The target was the divalent-cation tolerance protein CutA from Rickettsiales.

Target sequence: MHNFSLIYVTCKNKNEANSIATILVEEKLVACANIINSVKSIYYYNNQIHYDNEVILILKTQSKLFDEVRLRILKIHSYESPCIVEIKISNGEKSFLDWIISSTSI

Starting nanobody, numbered sequentially along the chain: EVQLVESGGGLVQAGGSLRLSCAASGRTSGIRISGWFRQAPGKERTFVARISWLSGYTYYADSVKGRFTISRDNAKNTVYLQMNSLKPEDTAIYYCAANVSTGGPPDKIYWGQGTQVTVSS

The predicted pose of the binder on its target:
């Protein structure tokens, strides 16, 4: 039985997202990546609201690879504590899910 | 177009070590990932370890972390599996595998014939 996940990652800029995505795809740790530019991040810190521009990186892989993808990202990512979260895929088009398996298997 | 030949299997006492080799020949320029799998008697083939040919990044099954080390020698087109602190549970046929880019999905997978590792208690 195969389970699938999106992995949601925020990056400081496009170059970082592209670098992480390229490494993970080449190493067959993820099947593919989507990069969403020009994301406004809003958060409360040190008693005030902060606004940052960031990039969202969305990775598609088998759930069993999440921990390895997370550890790999931590070695590459510029942030000390980057957002790396797993979003389980409950269902999907069969041919696409099969492609995730083949793209991340040896 | 790629041939994989394993060597280094054998009989060893528990706690001992073995080093497996997997020599690749043929059109090796397209190899992306090489790895080792094993199949114990009556069981399904299971993942052991893999290494990226480009980056050298390694990934291991939990059951072998800390005991096994996968490595590569680019000049010899050879991948190694150093197996230390062997346990009877490691007894299996060990298979070398390689994912080779074909210019489009999916990659083609090549397998060696396997080498027997037997760990006696």

All structures and effects described here came from a structural model and remain unverified predictions.

## Variant 1: L54Y/Y57R

Both swaps fell in the binder's CDR2. Leu54 lay against the target's Glu26, while Tyr57 rested on the target's Glu27, Leu29 and Arg72 and hydrogen-bonded to its Glu68. Much weaker binding was computed for L54Y/Y57R than for the starting design, which remained the reference. The variant had no reliable pose. Arginine might have suited the glutamates, but it also brought positive charge toward Arg72, and its effect could not be separated from that of the bulkier Tyr54.

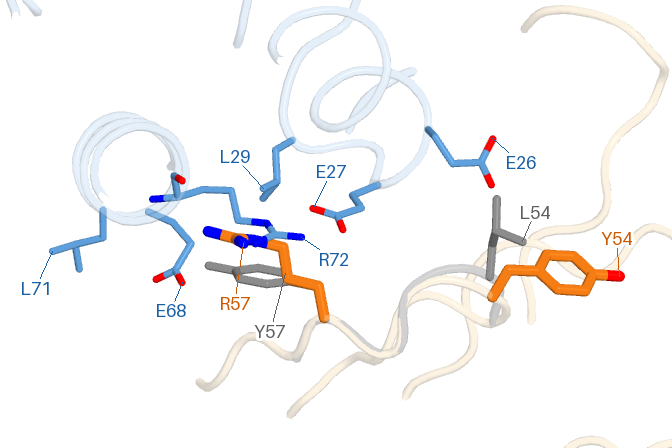
L54Y/Y57R is overlaid on the reference pose near target Glu26, Glu27, Leu29, Glu68 and Arg72, with old side chains gray, new ones orange and target residues blue. Each close-up shows one of several predicted models, with close polar atoms joined by dashes; some don't hold up in repeat predictions, and the text doesn't count them.

## Variant 2: Y59H

Tyr59, further along CDR2, leaned on the target's helical residues Leu65 and Glu68. Relative to the reference, Y59H was likely to be highly detrimental to binding, and it was dropped. The model could not place the binder with confidence. Histidine is more polar than tyrosine and may have been a poorer partner for leucine and the carbon stem of glutamate.

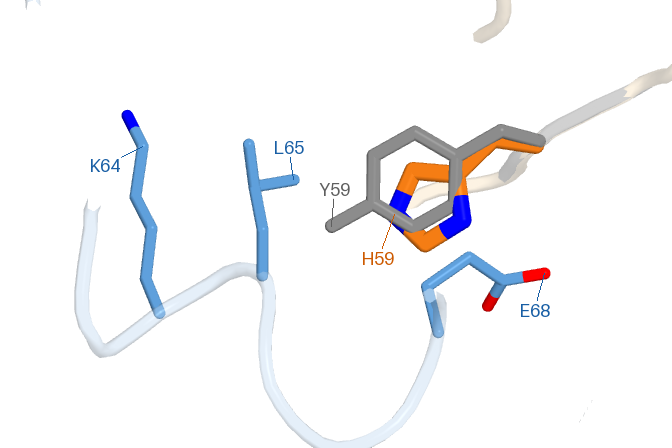
Y59H is overlaid on the reference pose beside target Lys64, Leu65 and Glu68.

## Variant 3: R32K/N99W

Arg32 in CDR1 hydrogen-bonded to the target backbone at Val25 and Glu26, and lay against the target's Lys28 despite their like charges. Asn99 in CDR3 touched the target's Lys28 and Ile106. R32K/N99W was a large predicted loss for binding and was discarded. No dependable complex emerged. Lysine keeps the charge but lacks arginine's forked hydrogen-bonding head, and tryptophan may have been too big for the site. Either could have been responsible.

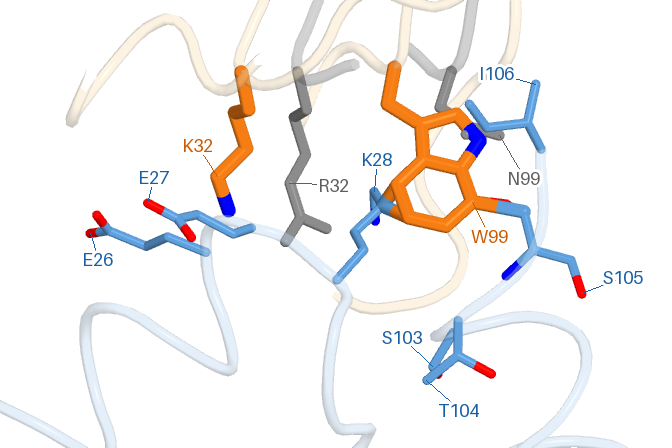
R32K/N99W is shown with target Glu26 to Lys28 and Ser103 to Ile106.

## Variant 4: R50Y/D107N

Arg50 in CDR2 hydrogen-bonded to the target backbone at Glu27, Lys28 and Thr104. Asp107 in CDR3 formed a salt bridge with the target's Lys28. With R50Y/D107N in place, the binder was expected to bind far more loosely, so the reference stood. The pose became uncertain. Tyrosine cannot reproduce arginine's spread of hydrogen-bond donors, and asparagine lacks the charge for a salt bridge, so both swaps were plausible causes.

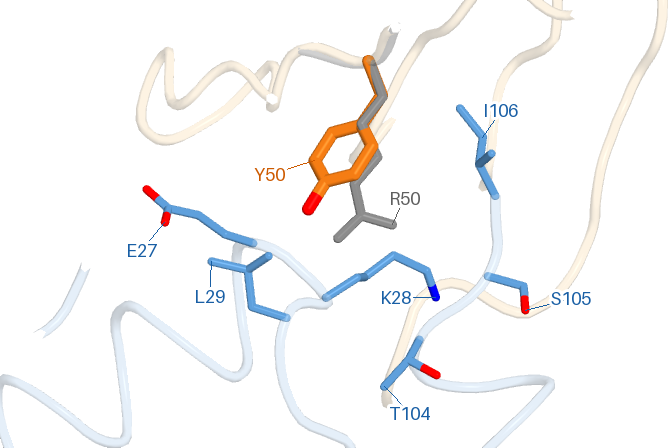
R50Y is overlaid on the reference pose among target Glu27, Lys28, Leu29, Thr104 and Ile106.

## Variant 5: I109P

Ile109 in the binder's CDR3 made a hydrophobic contact with Ile106, the target's C-terminal residue. Against the reference, the predicted binding outcome for I109P was a heavy loss, and the swap was rejected. No convincing pose was found. Proline has less reach than isoleucine and restricts the backbone, so it may have disturbed the loop as well as the contact.

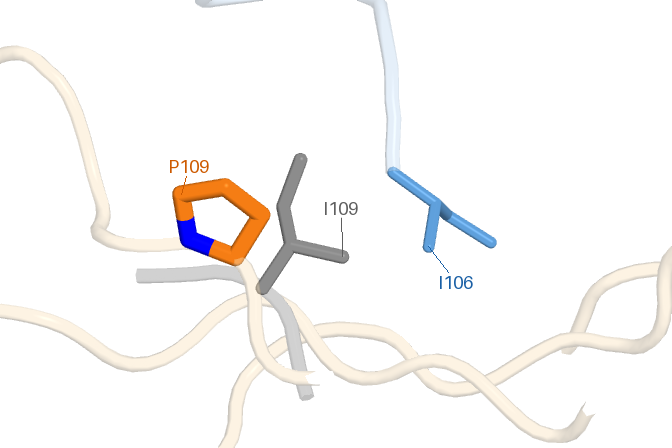
I109P is shown next to target Ile106.

## Variant 6: Y57H

This swap changed only the binder's Tyr57, which touched the target's Glu27, Leu29 and Arg72 and hydrogen-bonded to its Glu68. Modelled affinity following Y57H turned out far lower, and tyrosine stayed. The binder's position was poorly defined. The shorter histidine probably could not cover the same surface while also reaching Glu68.

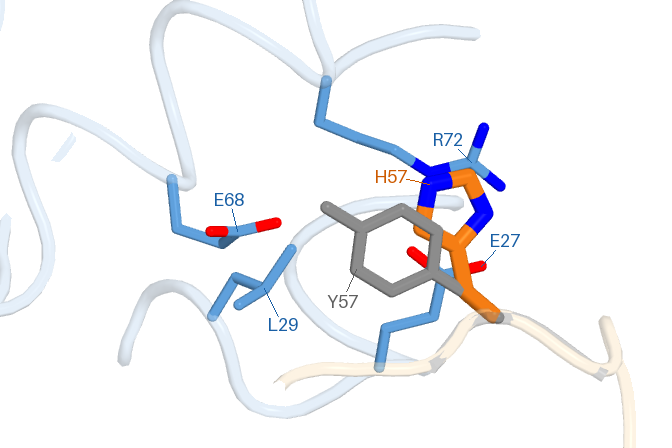
Y57H is overlaid on the reference pose among target Glu27, Leu29, Glu68 and Arg72.

## Variant 7: L54Y

Here the binder's Leu54, lying against the target's helical Glu26, was replaced on its own. The computation gave L54Y much weaker binding, and leucine was retained. There was again no trustworthy pose. This swap alone could therefore have accounted for the result of variant 1. A long, rigid ring may have fitted less well than leucine, although the contacts did not establish why.

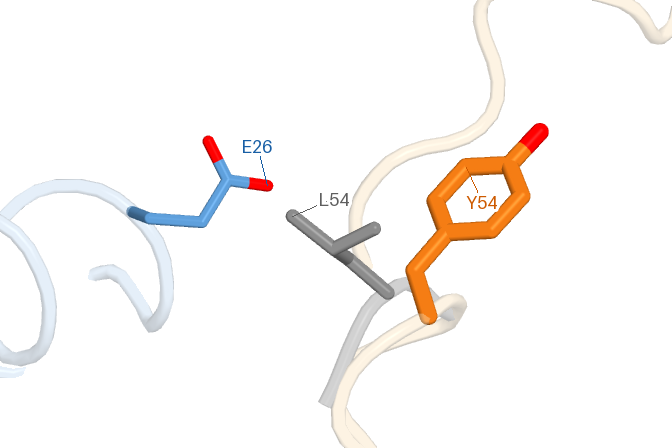
L54Y is overlaid on the reference pose beside target Glu26.

## Variant 8: Y57K

Lysine replaced the binder's Tyr57 amid the target's Glu27, Leu29, Glu68 and Arg72. Y57K was likely to harm binding severely relative to the reference, and it was set aside. The model settled on no clear complex. Together with the arginine and histidine variants, this suggested that the site favored tyrosine's broad ring and hydroxyl, and that nearby glutamates were not enough to make a positive charge useful.

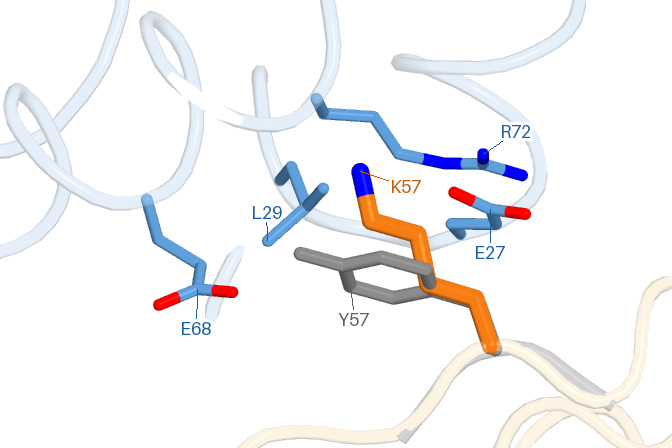
Y57K is overlaid on the reference pose near target Glu27, Leu29, Glu68 and Arg72.

## Variant 9: G35R/S55G

Gly35 in CDR1 only grazed the target's Ile106, and Ser55 in CDR2 hydrogen-bonded to the target's Glu27. G35R/S55G was a major predicted loss for binding, and neither swap was kept. The variant lacked a credible pose. Arginine may have crowded the space at position 35, while glycine at 55 removed the hydroxyl facing Glu27. Their shares of the loss were unknown.

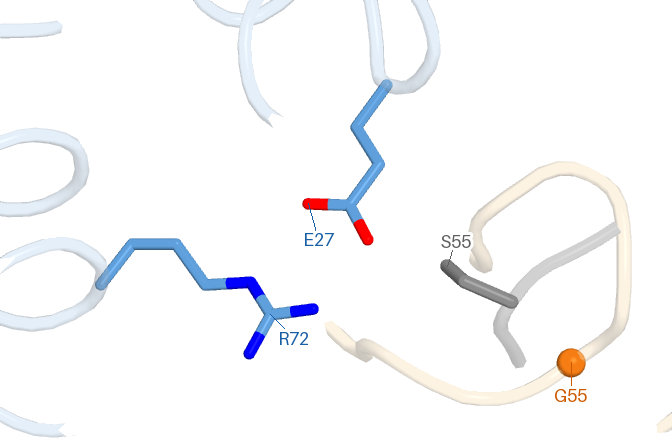
S55G is overlaid on the reference pose near target Glu27 and Arg72.

## Variant 10: S34A/Y59Q

Ser34 in CDR1 had only a marginal contact with the target's Ile106, while the binder's Tyr59 rested on the target's Leu65 and Glu68. Carrying S34A/Y59Q, the binder was predicted to hold the target much more loosely, and the reference was unchanged. Its placement was unreliable. Glutamine, like histidine, may have been too polar at position 59, though an effect of Ala34 could not be excluded.

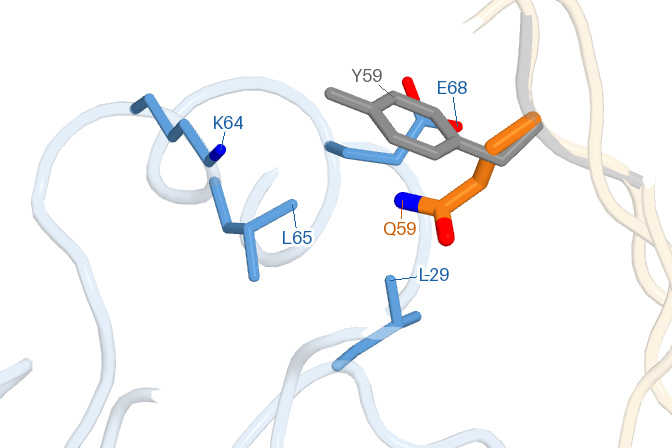
Y59Q is overlaid on the reference pose beside target Leu29, Leu65 and Glu68.

## Variant 11: P106Y

Pro106 in the binder's CDR3 had no consistent contact with the target. Compared with the reference, the computed binding outcome for P106Y was a gain, and this variant became the new reference. Tyr106 lay against the target's helical residues Trp99 and Ser102. The larger side chain probably helped by extending the interface onto surface that proline had left unused.

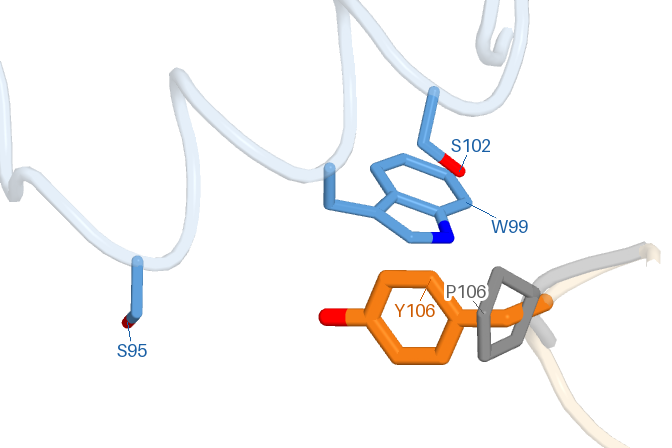
P106Y is shown with target Ser95, Trp99 and Ser102.

## Variant 12: I33L/P105L

Ile33 in CDR1 touched the target's Glu27, Lys28 and Ile106. Pro105 in CDR3 made a backbone hydrogen bond to the target's Trp99. Predicted affinity after I33L/P105L came out higher, and both swaps joined the reference.

Leu105 kept the backbone bond and added side-chain packing against Trp99. Leu33 still touched Lys28 and Ile106 but no longer Glu27, and the binder's Tyr57 lost its packing against target Glu68. Extra hydrophobic cover for the tryptophan was a plausible source of the gain, but neither swap was tested alone.

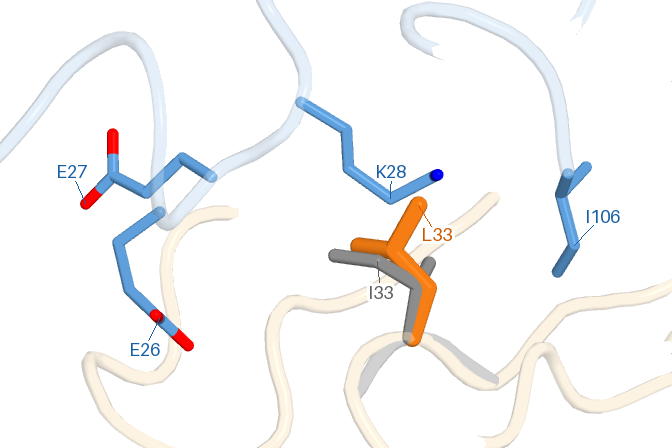
I33L is shown with target Glu26, Glu27, Lys28 and Ile106.

## Variant 13: Y59W/I109L

The binder's Tyr59 lay on the target's Leu65 and Glu68, and its Ile109 now only brushed the target's Ile106. Far weaker binding was calculated for Y59W/I109L, and the pair was discarded.

Trp59 touched the target's Glu27, Leu29 and Glu68, and Leu109 settled against Ile106. The binder's Tyr57 gained packing and a hydrogen bond with target Lys75. However, the binder's Arg50 lost its bonds to the target backbone at Glu27, Lys28 and Thr104. The bulky tryptophan may have shifted the interface, with the new contacts failing to repay that loss, though Leu109 could also have contributed.

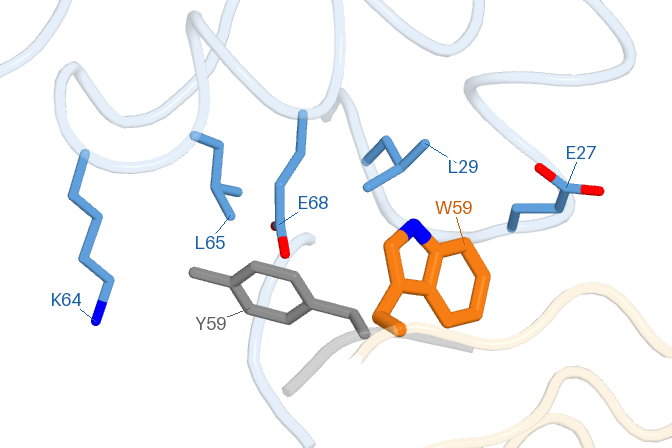
Y59W is shown with target Glu27, Leu29, Leu65 and Glu68.

## Variant 14: Y106F

This swap removed the hydroxyl from the binder's Tyr106, which rested on the target's Trp99 and Ser102. Y106F was likely to be strongly detrimental relative to the reference, and tyrosine was kept. Phe106 retained both contacts and added target Asp98, while the binder's Asn99 gained a hydrogen bond to the backbone of target Ser105. These contacts did not explain the loss. The hydroxyl appeared to matter, although no hydrogen bond from it to the target was seen.

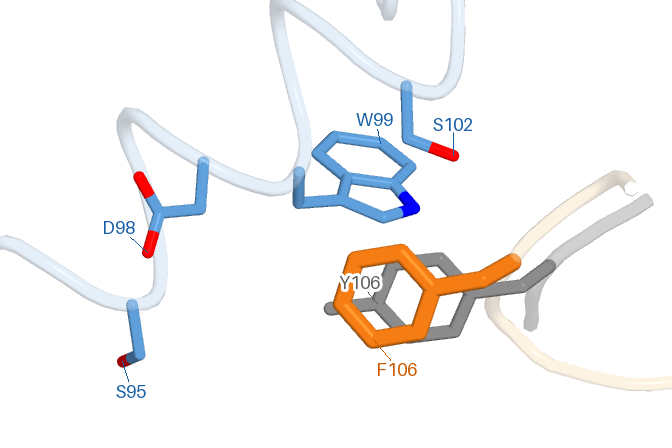
Y106F is shown with target Ser95, Asp98, Trp99 and Ser102.

## Variant 15: L33F/S34G

In CDR1, Leu33 lay against the target's Lys28 and Ile106, and Ser34 made slight contact with the same isoleucine. L33F/S34G was a steep loss for modelled binding and was not carried forward. No well-defined pose remained. Phenylalanine may have been too large for a site that accepted isoleucine and leucine, or glycine may have loosened the loop.

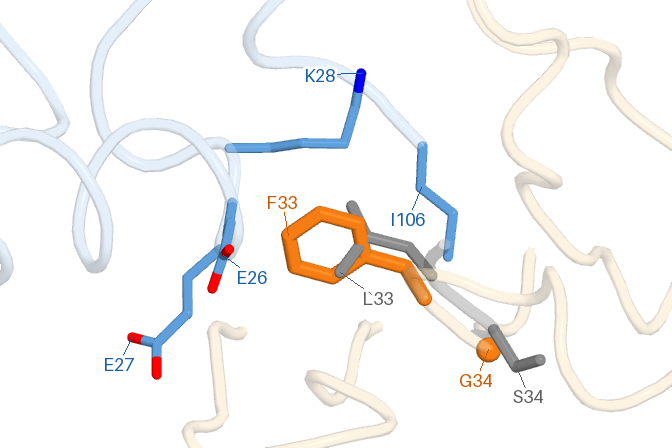
L33F/S34G is shown with target Glu26, Glu27, Lys28 and Ile106.

## Variant 16: A97N/L105W

In CDR3, Ala97 touched the target's Ile106, while Leu105 lay against the target's Trp99 and bonded to it through the backbone. Once A97N/L105W was introduced, the binder was expected to bind much less tightly, so the reference stayed.

Asn97 scarcely reached Ile106, and Trp105 still touched Trp99 but without the hydrogen bond. The binder's Leu33 traded target Ile106 for Glu27. The binder's Arg50 gained a salt bridge with target Glu68 and contact with Ile106, but lost its backbone bonds to Lys28 and Thr104. As in variant 13, a large predicted loss accompanied the disturbance of Arg50, suggesting that its backbone bonds were hard to replace. Either swap could have caused the shift.

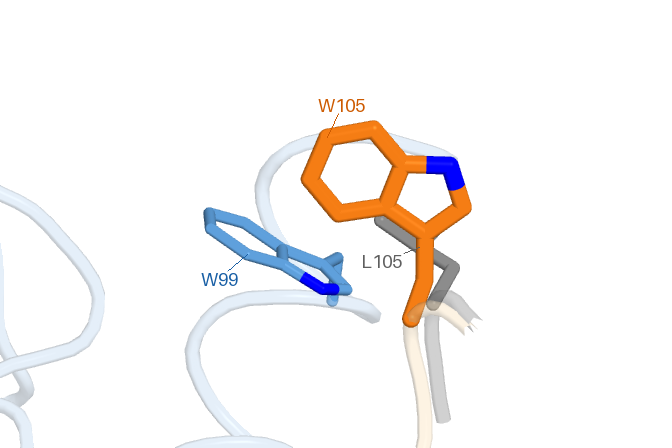
L105W is shown beside target Trp99.

## Variant 17: Y59L

Leucine replaced the binder's Tyr59, which leaned on the target's Leu65 and Glu68. With the reference as the point of comparison, the predicted outcome for Y59L was a gain in binding, and the swap was adopted. Leu59 kept only the contact with Glu68, so added packing did not explain the result. Alongside the histidine, glutamine and tryptophan variants, it suggested that a moderately sized, nonpolar side chain suited this position best.

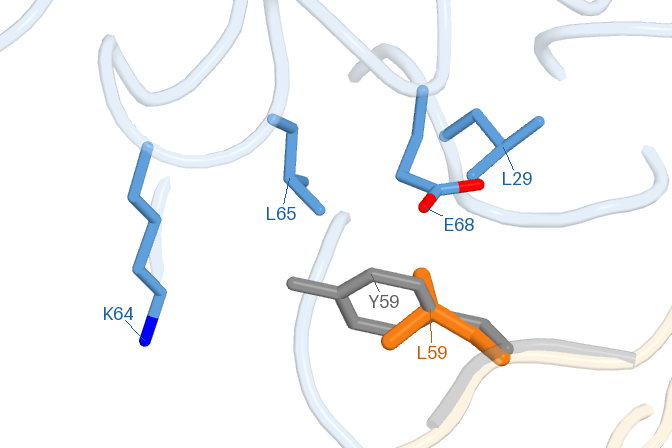
Y59L is shown with target Leu29, Lys64, Leu65 and Glu68.

## Variant 18: S55T/N99S

Ser55 in CDR2 touched and hydrogen-bonded to the target's Glu27. Asn99 in CDR3 lay against the target's Lys28 and Ile106. Computed affinity following S55T/N99S turned out higher, and the variant became the reference.

Thr55 preserved both interactions with Glu27, while Ser99 formed a hydrogen bond to Lys28. The binder's framework Lys65 gained a salt bridge with target Glu68, and the binder's Leu33, Phe47 and Ala97 lost contact with target Ile106. The new polar interactions may have outweighed the lost packing, but the gain could not be assigned to either swap.

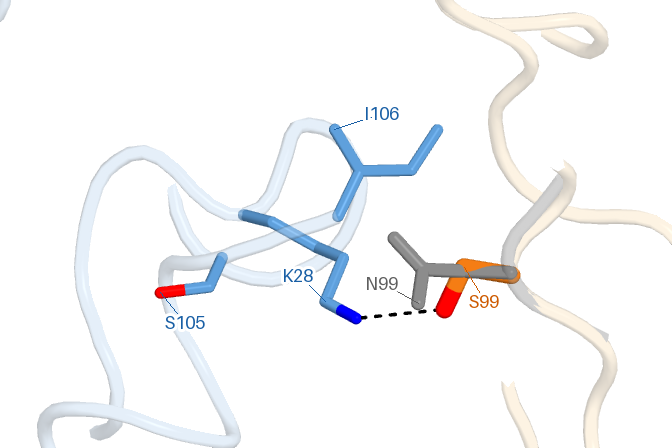
N99S is shown with target Lys28, Ser105 and Ile106.

## The resulting design

The best design carried I33L/S55T/Y59L/N99S/P105L/P106Y. It had a confidently modelled interface and was predicted to bind far better than the starting nanobody.

Final sequence: EVQLVESGGGLVQAGGSLRLSCAASGRTSGIRLSGWFRQAPGKERTFVARISWLTGYTLYADSVKGRFTISRDNAKNTVYLQMNSLKPEDTAIYYCAASVSTGGLYDKIYWGQGTQVTVSS

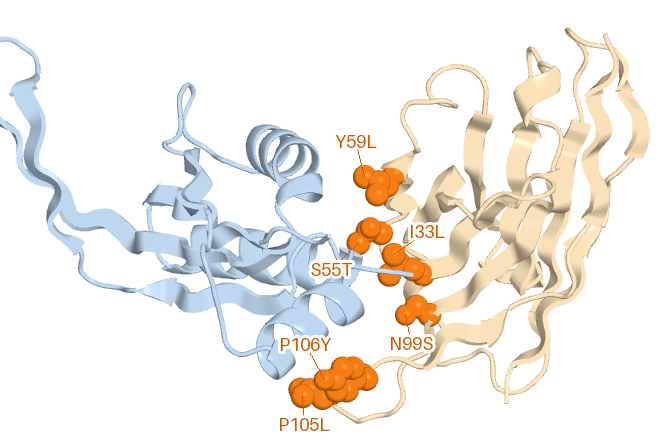
The whole final complex is shown with the target pale blue, the binder pale orange and the side chains that differ from the start as orange spheres.

## What the target wanted from a binder

The predictions favored a polar network around the target's Val25 to Lys28, where a helix gives way to a loop. The binder's Arg32 and Arg50 bonded to the backbone there, with Arg50 also reaching target Thr104. A small hydroxyl-bearing residue at binder position 55 served Glu27, while the binder's Ser99 and negatively charged Asp107 engaged Lys28. Several of these roles were inferred only from paired swaps.

Around that network, the favored binder had tyrosine at 57, spanning the target's Glu27, Leu29, Glu68 and Arg72, and medium-sized aliphatic residues at 33, 54 and 59. Its framework Lys65 paired with target Glu68, and its Phe37 and Ile109 covered target Ile106. The target's Trp99 offered a further patch, best met by leucine at binder position 105 and tyrosine at 106.

The predictions disfavored histidine or positive charge at binder position 57, polar replacements at 59, tyrosine at 54, phenylalanine at 106 and proline at 109. Paired swaps that included a bulkier aromatic at 33, 59, 99 or 105 also fared poorly. Additional contacts did not rescue variants in which Arg50 lost its hold on the target backbone.